# Fitting a helical minibinder to a CheW-like domain

How can a helix cover a patch of oily side chains while accommodating the acidic groups and exposed backbone around it? That is the problem posed by this site on the CheW-like domain-containing protein of the Solemya velum gill symbiont.

Target sequence: MSSKDPVRTLVLPLQGATAVLPQAGIAEIVSFSETEAIERPQGEIEILGLIDWHQFSVPVIALESVVGRPFGEPGAKAKVAICNALDNSQQHPAIGIVLESVPRVLVVEDGRRLPAAQEKSEFALSSRHQGDLVWIPDMEKIGHSVNQQLALD

Starting minibinder, 71 residues: SDEAKRTMTLLLKNFAMFYLLGLEAIPDPSDETKDSIARIKAYLKAIDESDDVDEQLELAKEVVEFISENQ

This is the structural model for those sequences.
Amino acid sequence: MSSKDPVRTLVLPLQGATAVLPQAGIAEIVSFSETEAIERPQGEIEILGLIDWHQFSVPVIALESVVGRPFGEPGAKAKVAICNALDNSQQHPAIGIVLESVPRVLVVEDGRRLPAAQEKSEFALSSRHQGDLVWIPDMEKIGHSVNQQLALD
Amino acid sequence: SDEAKRTMTLLLKNFAMFYLLGLEAIPDPSDETKDSIARIKAYLKAIDESDDVDEQLELAKEVVEFISENQ
């Protein structure tokens, strides 16, 4: 009984970094090629454009800047994970996270701790999985910041 | 360590908040669904108001256990 309530997560491949989010928050994986660039003010979260998804205009972000990594041009295989926004705003009920490729599943068991890593970010905490650095994004903070950046337009 | 507890708490908070949004999207929710929404919100509020890393993690584990038991 020790591993009582495993949480299914997705390992999100970024450019030179890896993030981990609960699978429950990811509605769909779509192609980045559906993203349409927009002009908007810069902010702490890099917003690349918008995707029309099920009648919603979904902002697409690059998490790389949140975890201290550069974001280059998306590759031909780039995907977008459509993620439910954790902000109380009704304007953007989802955000898209650009991925380098298709994510994979990781089950996190209650009885196993995530070891801390030393790397820190305002918008994410770090850990390790099988020796590799992974980031746990603060999706509430990120969602709030994205909505604020877009509202200023 | 306290940092490890904060990291696990964050992962579990993300999960609980995503689950809550799924429940809130249900049209004409049952009384059971309304109760689950209220309880998950209470857990999340308690986590945010706690100053104790051990308490935060325990509350996060409790909300995940509640969700698992009520699926």

The binder lays helix 1 across the site, while helix 3 approaches the target's D5. All structures and binding outcomes here come from computation, not measurement. Each step is compared with the working design, the best so far, and its substitutions carry forward only if predicted binding improves. Target residues are labelled as such; all others belong to the binder.

## Along helix 1

Problem 1: Which way does binding move with R to H at position 6 and L to D at position 21?

Solution: Sharply downward, in the prediction. Position 6 only grazes target L125 either way, but D21 gives up leucine's contact with target L86 and lies against target N84. K13 also loses its salt bridge to target E140. Placing a charge beside an oily residue is a plausible cause.

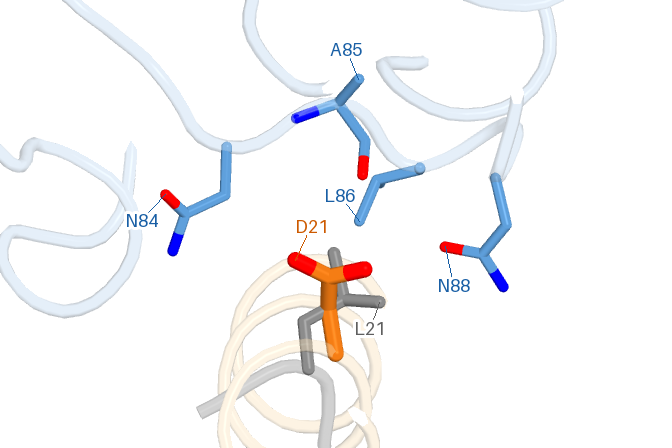
L to D at position 21 near target N84 and L86, with the old side chain gray, the new one orange and target residues blue. In every panel, a dashed line is a polar contact in that particular model; the text counts only contacts that most of the models share.

Problem 2: Would R to A at position 6 and M to Q at position 17 hurt the binder's grip?

Solution: No, predicted binding holds steady. A6 still skims target L125. Q17 keeps methionine's contact with target L86 and hydrogen-bonds to target E140, apparently an even trade where oily and charged surfaces meet.

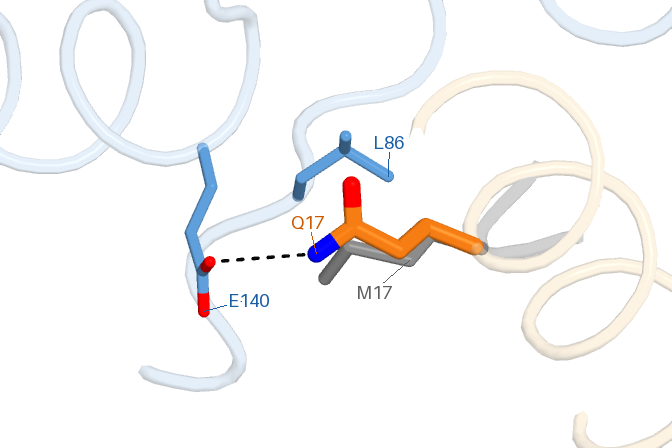
M to Q at position 17, beside target L86 and E140.

Problem 3: Would ordering T to V at position 7 and F to H at position 15 give me a better binder?

Solution: Yes, a better one is predicted, and both substitutions enter the working design. Valine replaces threonine's hydroxyl with a methyl and settles against target A116 and L125, where threonine made only glancing contacts. H15 keeps target V7 and P22 but loses target A24. The added nonpolar packing may explain the gain, though neither substitution is tested alone.

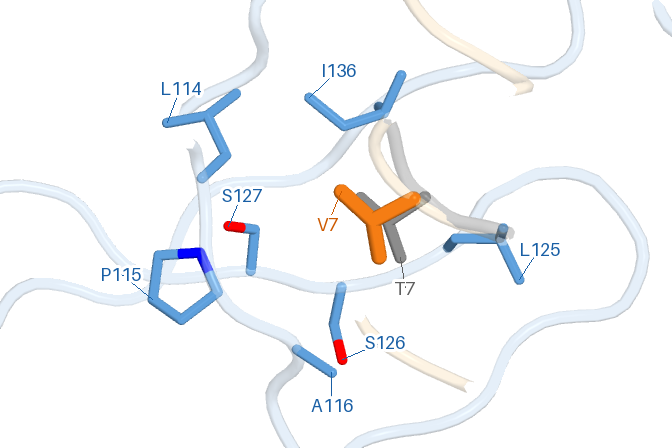
T to V at position 7, near target A116, L125 and I136.

Problem 4: Is it true that M to H at position 8 with L to V at position 11 outperforms the working design?

Solution: No, it is predicted to underperform. H8 leaves the target's V108, R113 and L114 for its D110. The shorter V11 still reaches target V108 and I136 but misses target T9 and P22. Both substitutions appear to thin the hydrophobic contact.

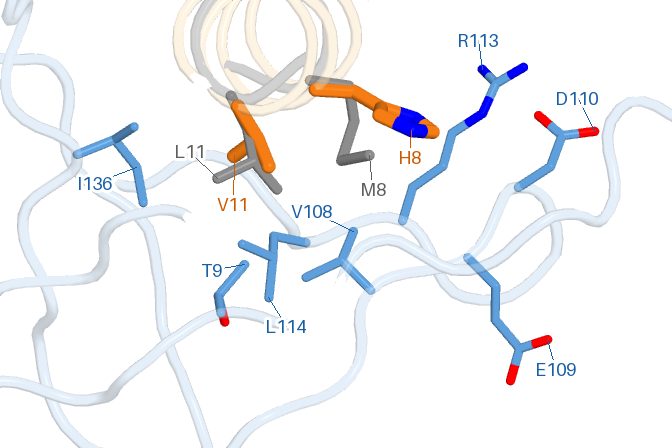
M to H at position 8 and L to V at position 11, near target T9, V108 and D110.

## The rim of the site

Problem 5: Where does binding go with E to R at position 3 and R to E at position 6?

Solution: Nowhere; the prediction stays flat. E3 only brushes target A116, whereas R3 hydrogen-bonds to the backbone of target A117 and rests on target Q118. E6 remains peripheral, and K13 loses its salt bridge to target E140, perhaps offsetting the new contacts.

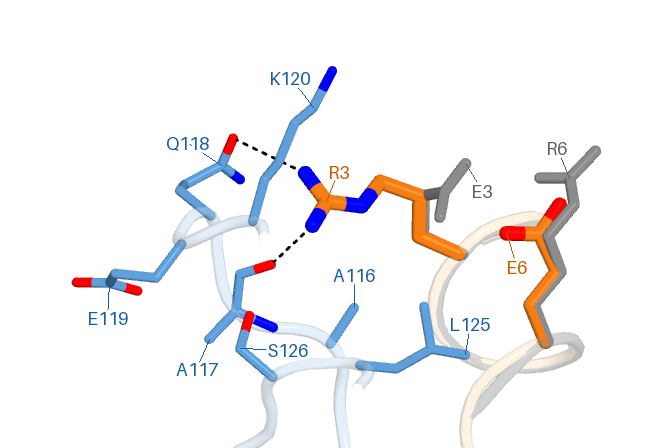
E to R at position 3 and R to E at position 6, near target A117, Q118 and L125.

Problem 6: Would R to L at position 6 and E to Y at position 65 weaken the hold on the target?

Solution: No, it is expected to stay about the same. Tyrosine removes a negative charge near target D5 but hardly reaches that residue, and L6 only skims target L125. Relieving this repulsion seems insufficient here.

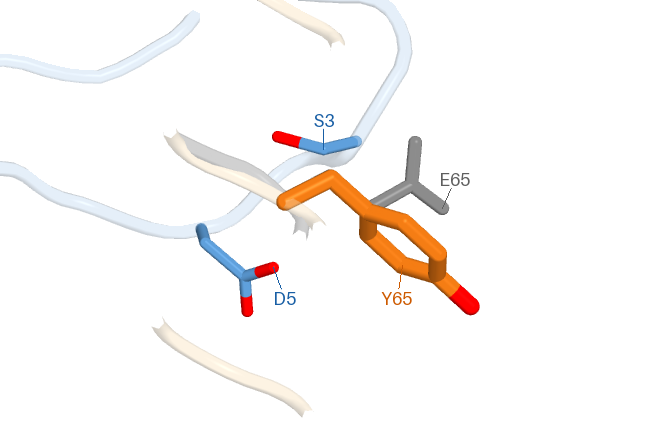
E to Y at position 65, near target S3 and D5.

## The hydrophobic face and its flanks

Problem 7: Would I get a better binder with L to D at position 10 and F to M at position 18?

Solution: No, a far worse one is predicted, with no reliable placement on the target. In the working design, L10 lies on target L125, I136 and D138, while F18 fills a pocket that includes target P22, G25, L86 and M139. An acid beside target D138 and the loss of the ring could each be costly.

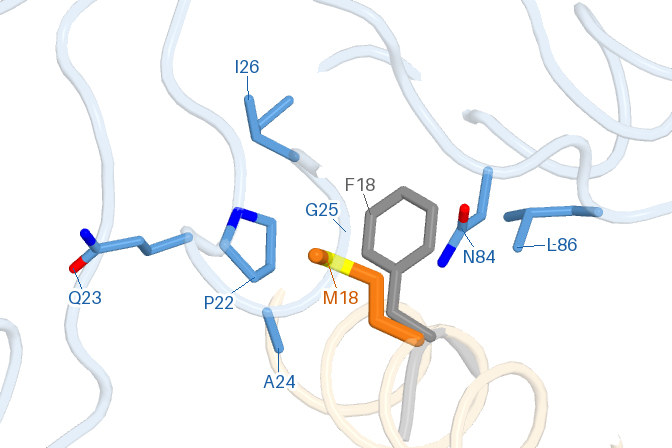
F to M at position 18, laid onto the earlier design's pose near target P22, G25 and L86.

Problem 8: Does L to D at position 10 with L to M at position 21 outperform the working design?

Solution: No, predicted binding falls far below it, and the binder's position is again uncertain. Methionine is a mild replacement for L21, which rests on target N84 and L86. Suspicion therefore falls on D10, shared with the previous step, which would bring charge against oily target L125 and I136.

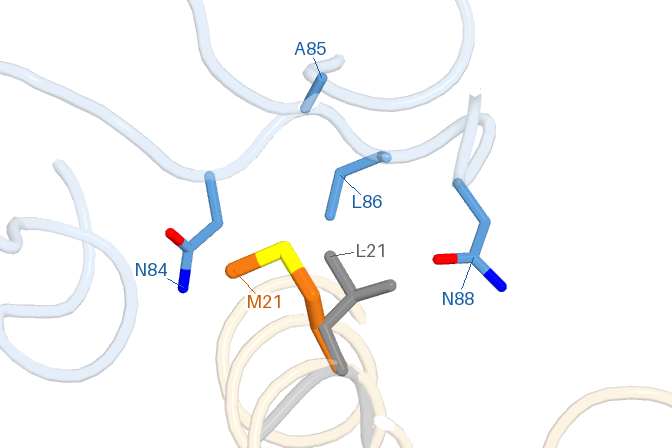
L to M at position 21, laid onto the earlier design's pose near target N84 and L86.

Problem 9: Which direction does binding take with E to Q at position 3 and R to Q at position 6?

Solution: Neither; computed binding is level. Before and after, these positions merely graze target A116 and L125 respectively, so their charges probably matter little.

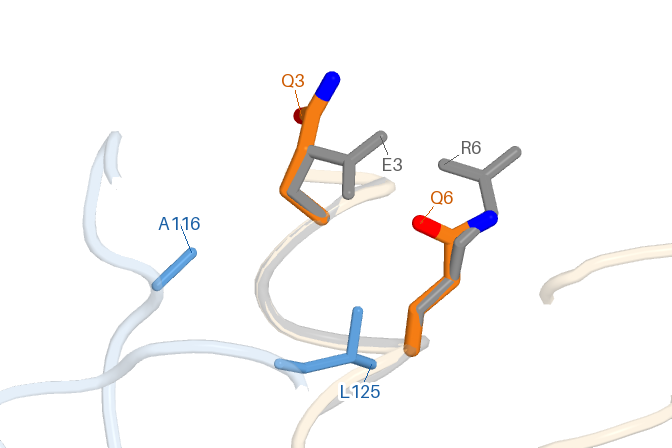
E to Q at position 3 and R to Q at position 6, near target A116 and L125.

Problem 10: Would N to V at position 14 and E to K at position 65 loosen the grip?

Solution: No, they are predicted to tighten it, and both are kept. V14 stays on target P22 while giving up asparagine's hydrogen bonds to the backbone of target P137 and M139. K65 lies against target D5, replacing a like charge with an opposite one. Valine may be cheaper to bury than an amide, and the charge reversal may help, but their shares are unresolved.

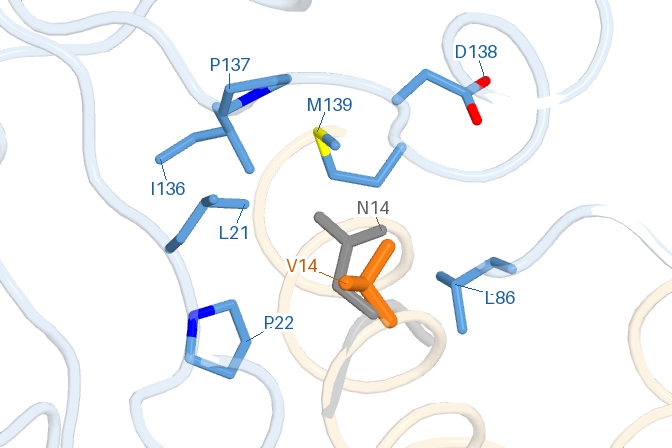
N to V at position 14, near target P22, P137 and M139.

Problem 11: Would ordering V to I at position 7 and K to Q at position 61 improve on what I have?

Solution: No, the predicted binder is equivalent. I7 adds target L114 and S127 to valine's contacts, but A4 loses target P115. Q61 just brushes the target's N-terminus, where lysine has no lasting contact. Extra bulk at position 7 seems tolerated without reward.

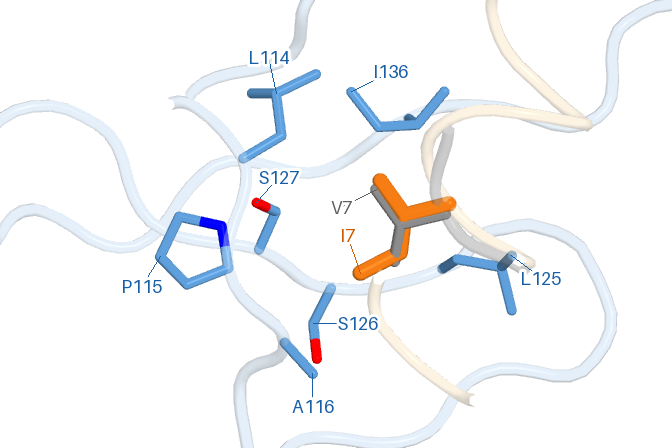
V to I at position 7, among target L114, A116, L125 and S127.

## The pockets beneath helix 1

Problem 12: Is it fair to say that F to Q at position 18 with E to Y at position 62 beats the working design?

Solution: No, it is predicted to bind far worse. Q18 hydrogen-bonds to the backbone of target G25 and still meets target L86, but loses the ring's contacts with target P22, A24, C83, N84 and M139. Position 62 has no stable contact either way, which points to the underfilled pocket.

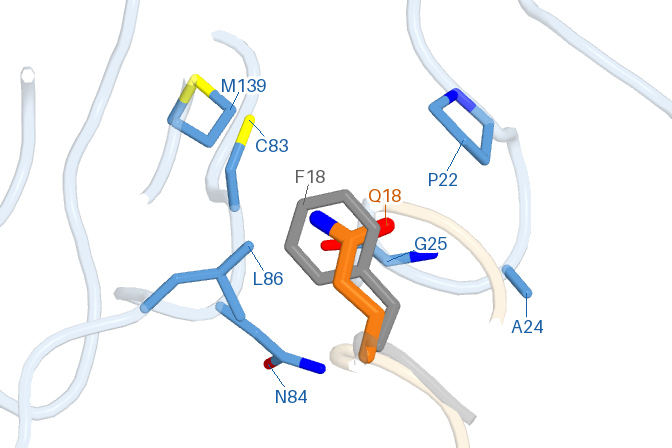
F to Q at position 18, among target P22, G25, L86 and M139.

Problem 13: How does binding move with F to R at position 18 and S to Y at position 68?

Solution: Steeply downward in the prediction, leaving no trustworthy bound arrangement. Arginine would bring charge into the largely nonpolar pocket of F18, a likely penalty. Tyrosine might also crowd target D5, which S68 touches.

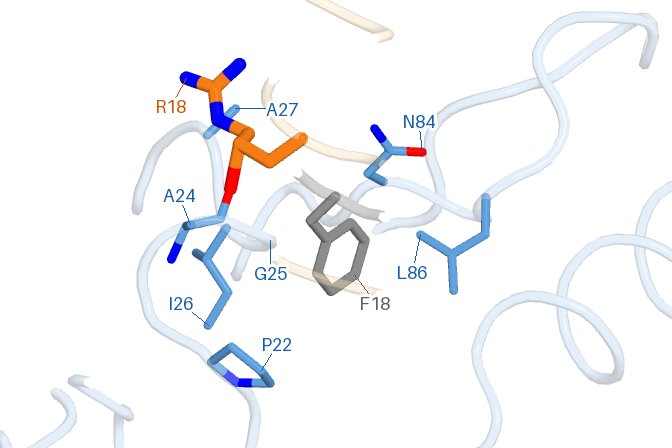
F to R at position 18, near target P22, A24 and L86.

Problem 14: Would V to T at position 7 and L to K at position 11 hurt binding?

Solution: Yes, predicted binding weakens greatly, and the new contacts cannot be read reliably. Threonine restores a hydroxyl where valine meets target A116 and L125. Since the starting design accommodates T7, the likelier problem is lysine's charge in leucine's seat among target T9, P22, V108 and I136.

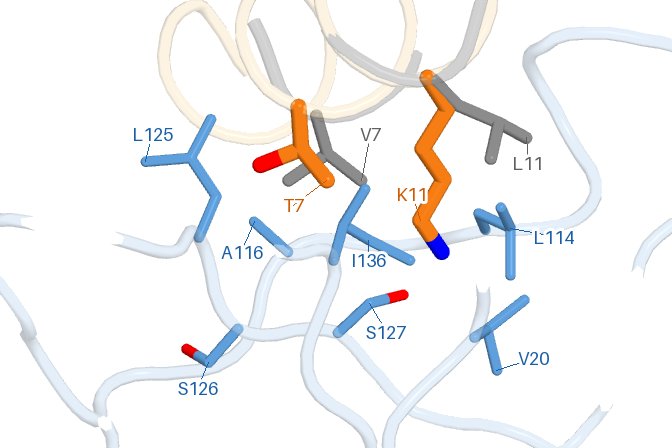
V to T at position 7 and L to K at position 11, laid onto the earlier design's pose near target A116, L125 and I136.

Problem 15: Would L to I at position 10 and F to L at position 18 give me a better binder?

Solution: No, a much poorer one is predicted, without a dependable docked structure. Both replacements are oily, so shape evidently matters too. Isoleucine branches closer to the backbone and may fit target L125 and I136 less well, while leucine lacks the broad ring that spans the pocket.

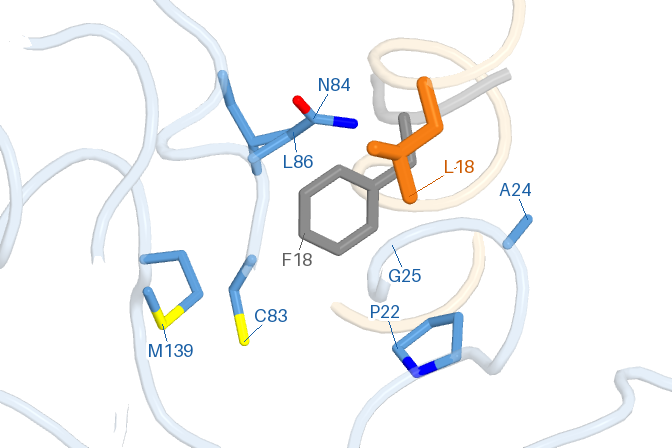
F to L at position 18, near target P22, C83 and M139.

Problem 16: Is it true that L to F at position 12 with F to H at position 18 outperforms the working design?

Solution: No, it underperforms in the prediction. F12 turns a faint touch on target V7 into packing, but H18 loses target P22, C83 and M139. The decline is milder than with other replacements of F18, perhaps because a flat ring partly fills the pocket, or because F12 compensates.

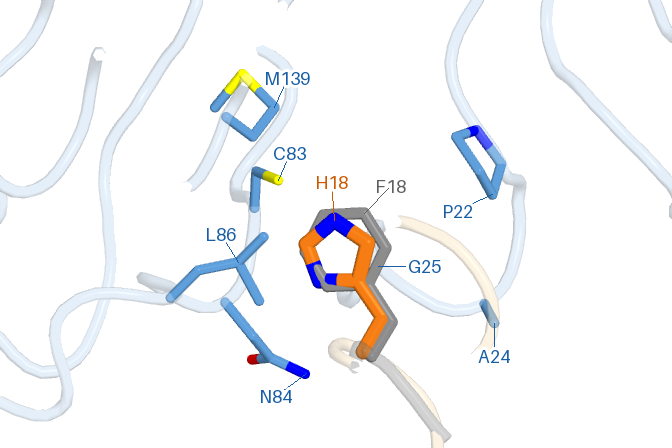
F to H at position 18, near target A24, G25, N84 and L86.

## The loops beside helices 1 and 3

Problem 17: Which way does binding shift with M to R at position 8 and V to H at position 64?

Solution: Predicted binding stays flat. R8 abandons methionine's contacts with target V108 and L114. H64 hydrogen-bonds to the backbone of target D5, which valine only grazes, while A4, L11 and K65 each lose some packing. The contacts do not clearly explain why these losses cost so little.

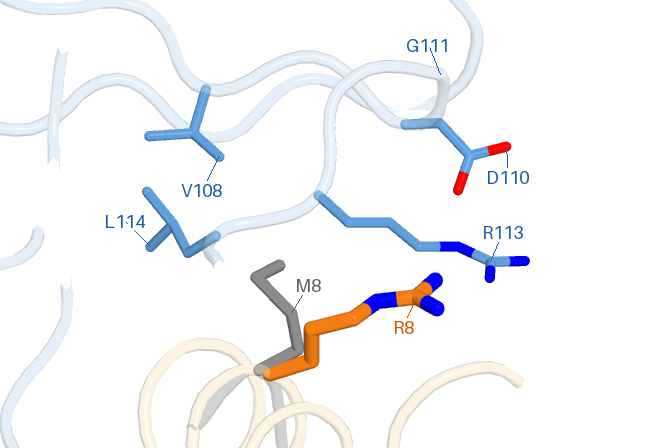
M to R at position 8, near target V108, R113 and L114.

Problem 18: Would L to V at position 21 and K to R at position 65 weaken the grip?

Solution: No, it is expected to hold steady. V21 still reaches target L86, and R65 remains positive near target D5, although it touches more lightly than lysine. Preserving the chemistry appears sufficient at these edges.

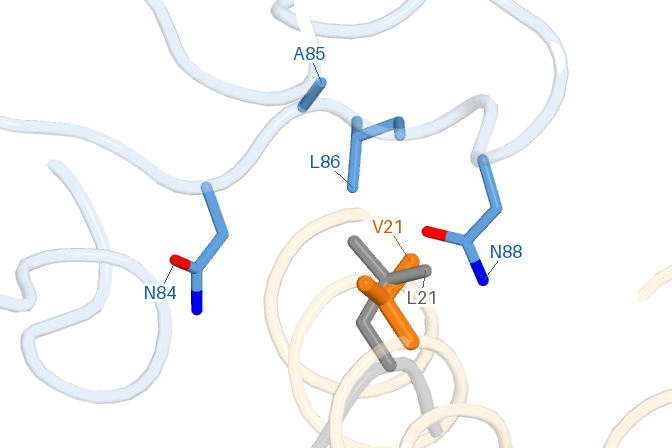
L to V at position 21, beside target N84 and L86.

Problem 19: Would ordering L to Y at position 12 and V to L at position 14 give me a better binder?

Solution: Yes, predicted binding improves, and both substitutions are kept. Where L12 only skims target V7, Y12 rests on it and hydrogen-bonds to the backbone of target D110. L14 stays on target P22. Nearby, V64 settles onto target D5 and V7, while L11 loses target I136. Tyrosine's new contacts are a plausible explanation, but the larger L14 may contribute.

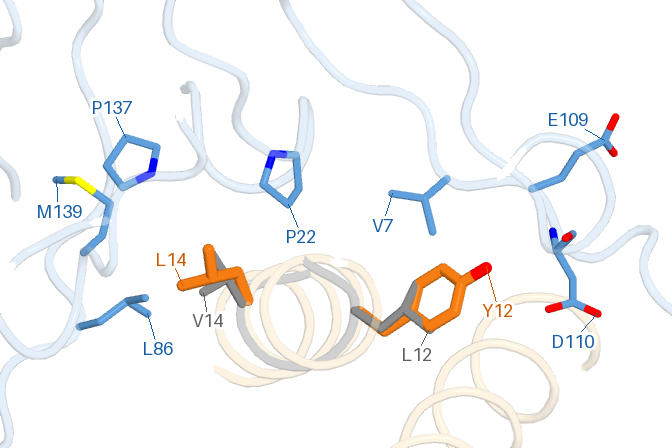
L to Y at position 12 and V to L at position 14, near target V7, P22 and D110.

## The whole interface

The best design overall comes from step 19: SDEAKRVMTLLYKLHAMFYLLGLEAIPDPSDETKDSIARIKAYLKAIDESDDVDEQLELAKEVVKFISENQ

It differs from the start by carrying V7, Y12, L14, H15 and K65. Its predicted binding is far better, and its interface is modelled with confidence.

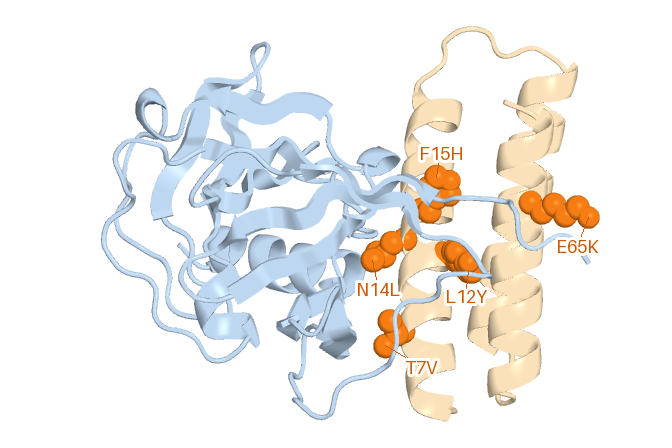
The final complex, with the target pale blue, the binder pale orange and side chains that differ from the start as orange spheres.

The predictions favor a hydrophobic stripe on helix 1: leucine at position 10 against target L125 and I136, leucine at 11 against target P22 and V108, and phenylalanine at 18 in the pocket bounded by target P22, L86 and M139. Around it, they favor nonpolar side chains at 7, 14 and 21, tyrosine at 12 reaching the target's backbone, and a positive residue at 65 near target D5, with histidine accommodated at 15. Because substitutions come in pairs, these individual preferences are inferences.

Positions 3 and 6 tolerate variety, and position 17 accepts glutamine. The predictions argue against putting charge at 10, 11, 18 or 21, shortening L11, or replacing F18, even with another oily residue.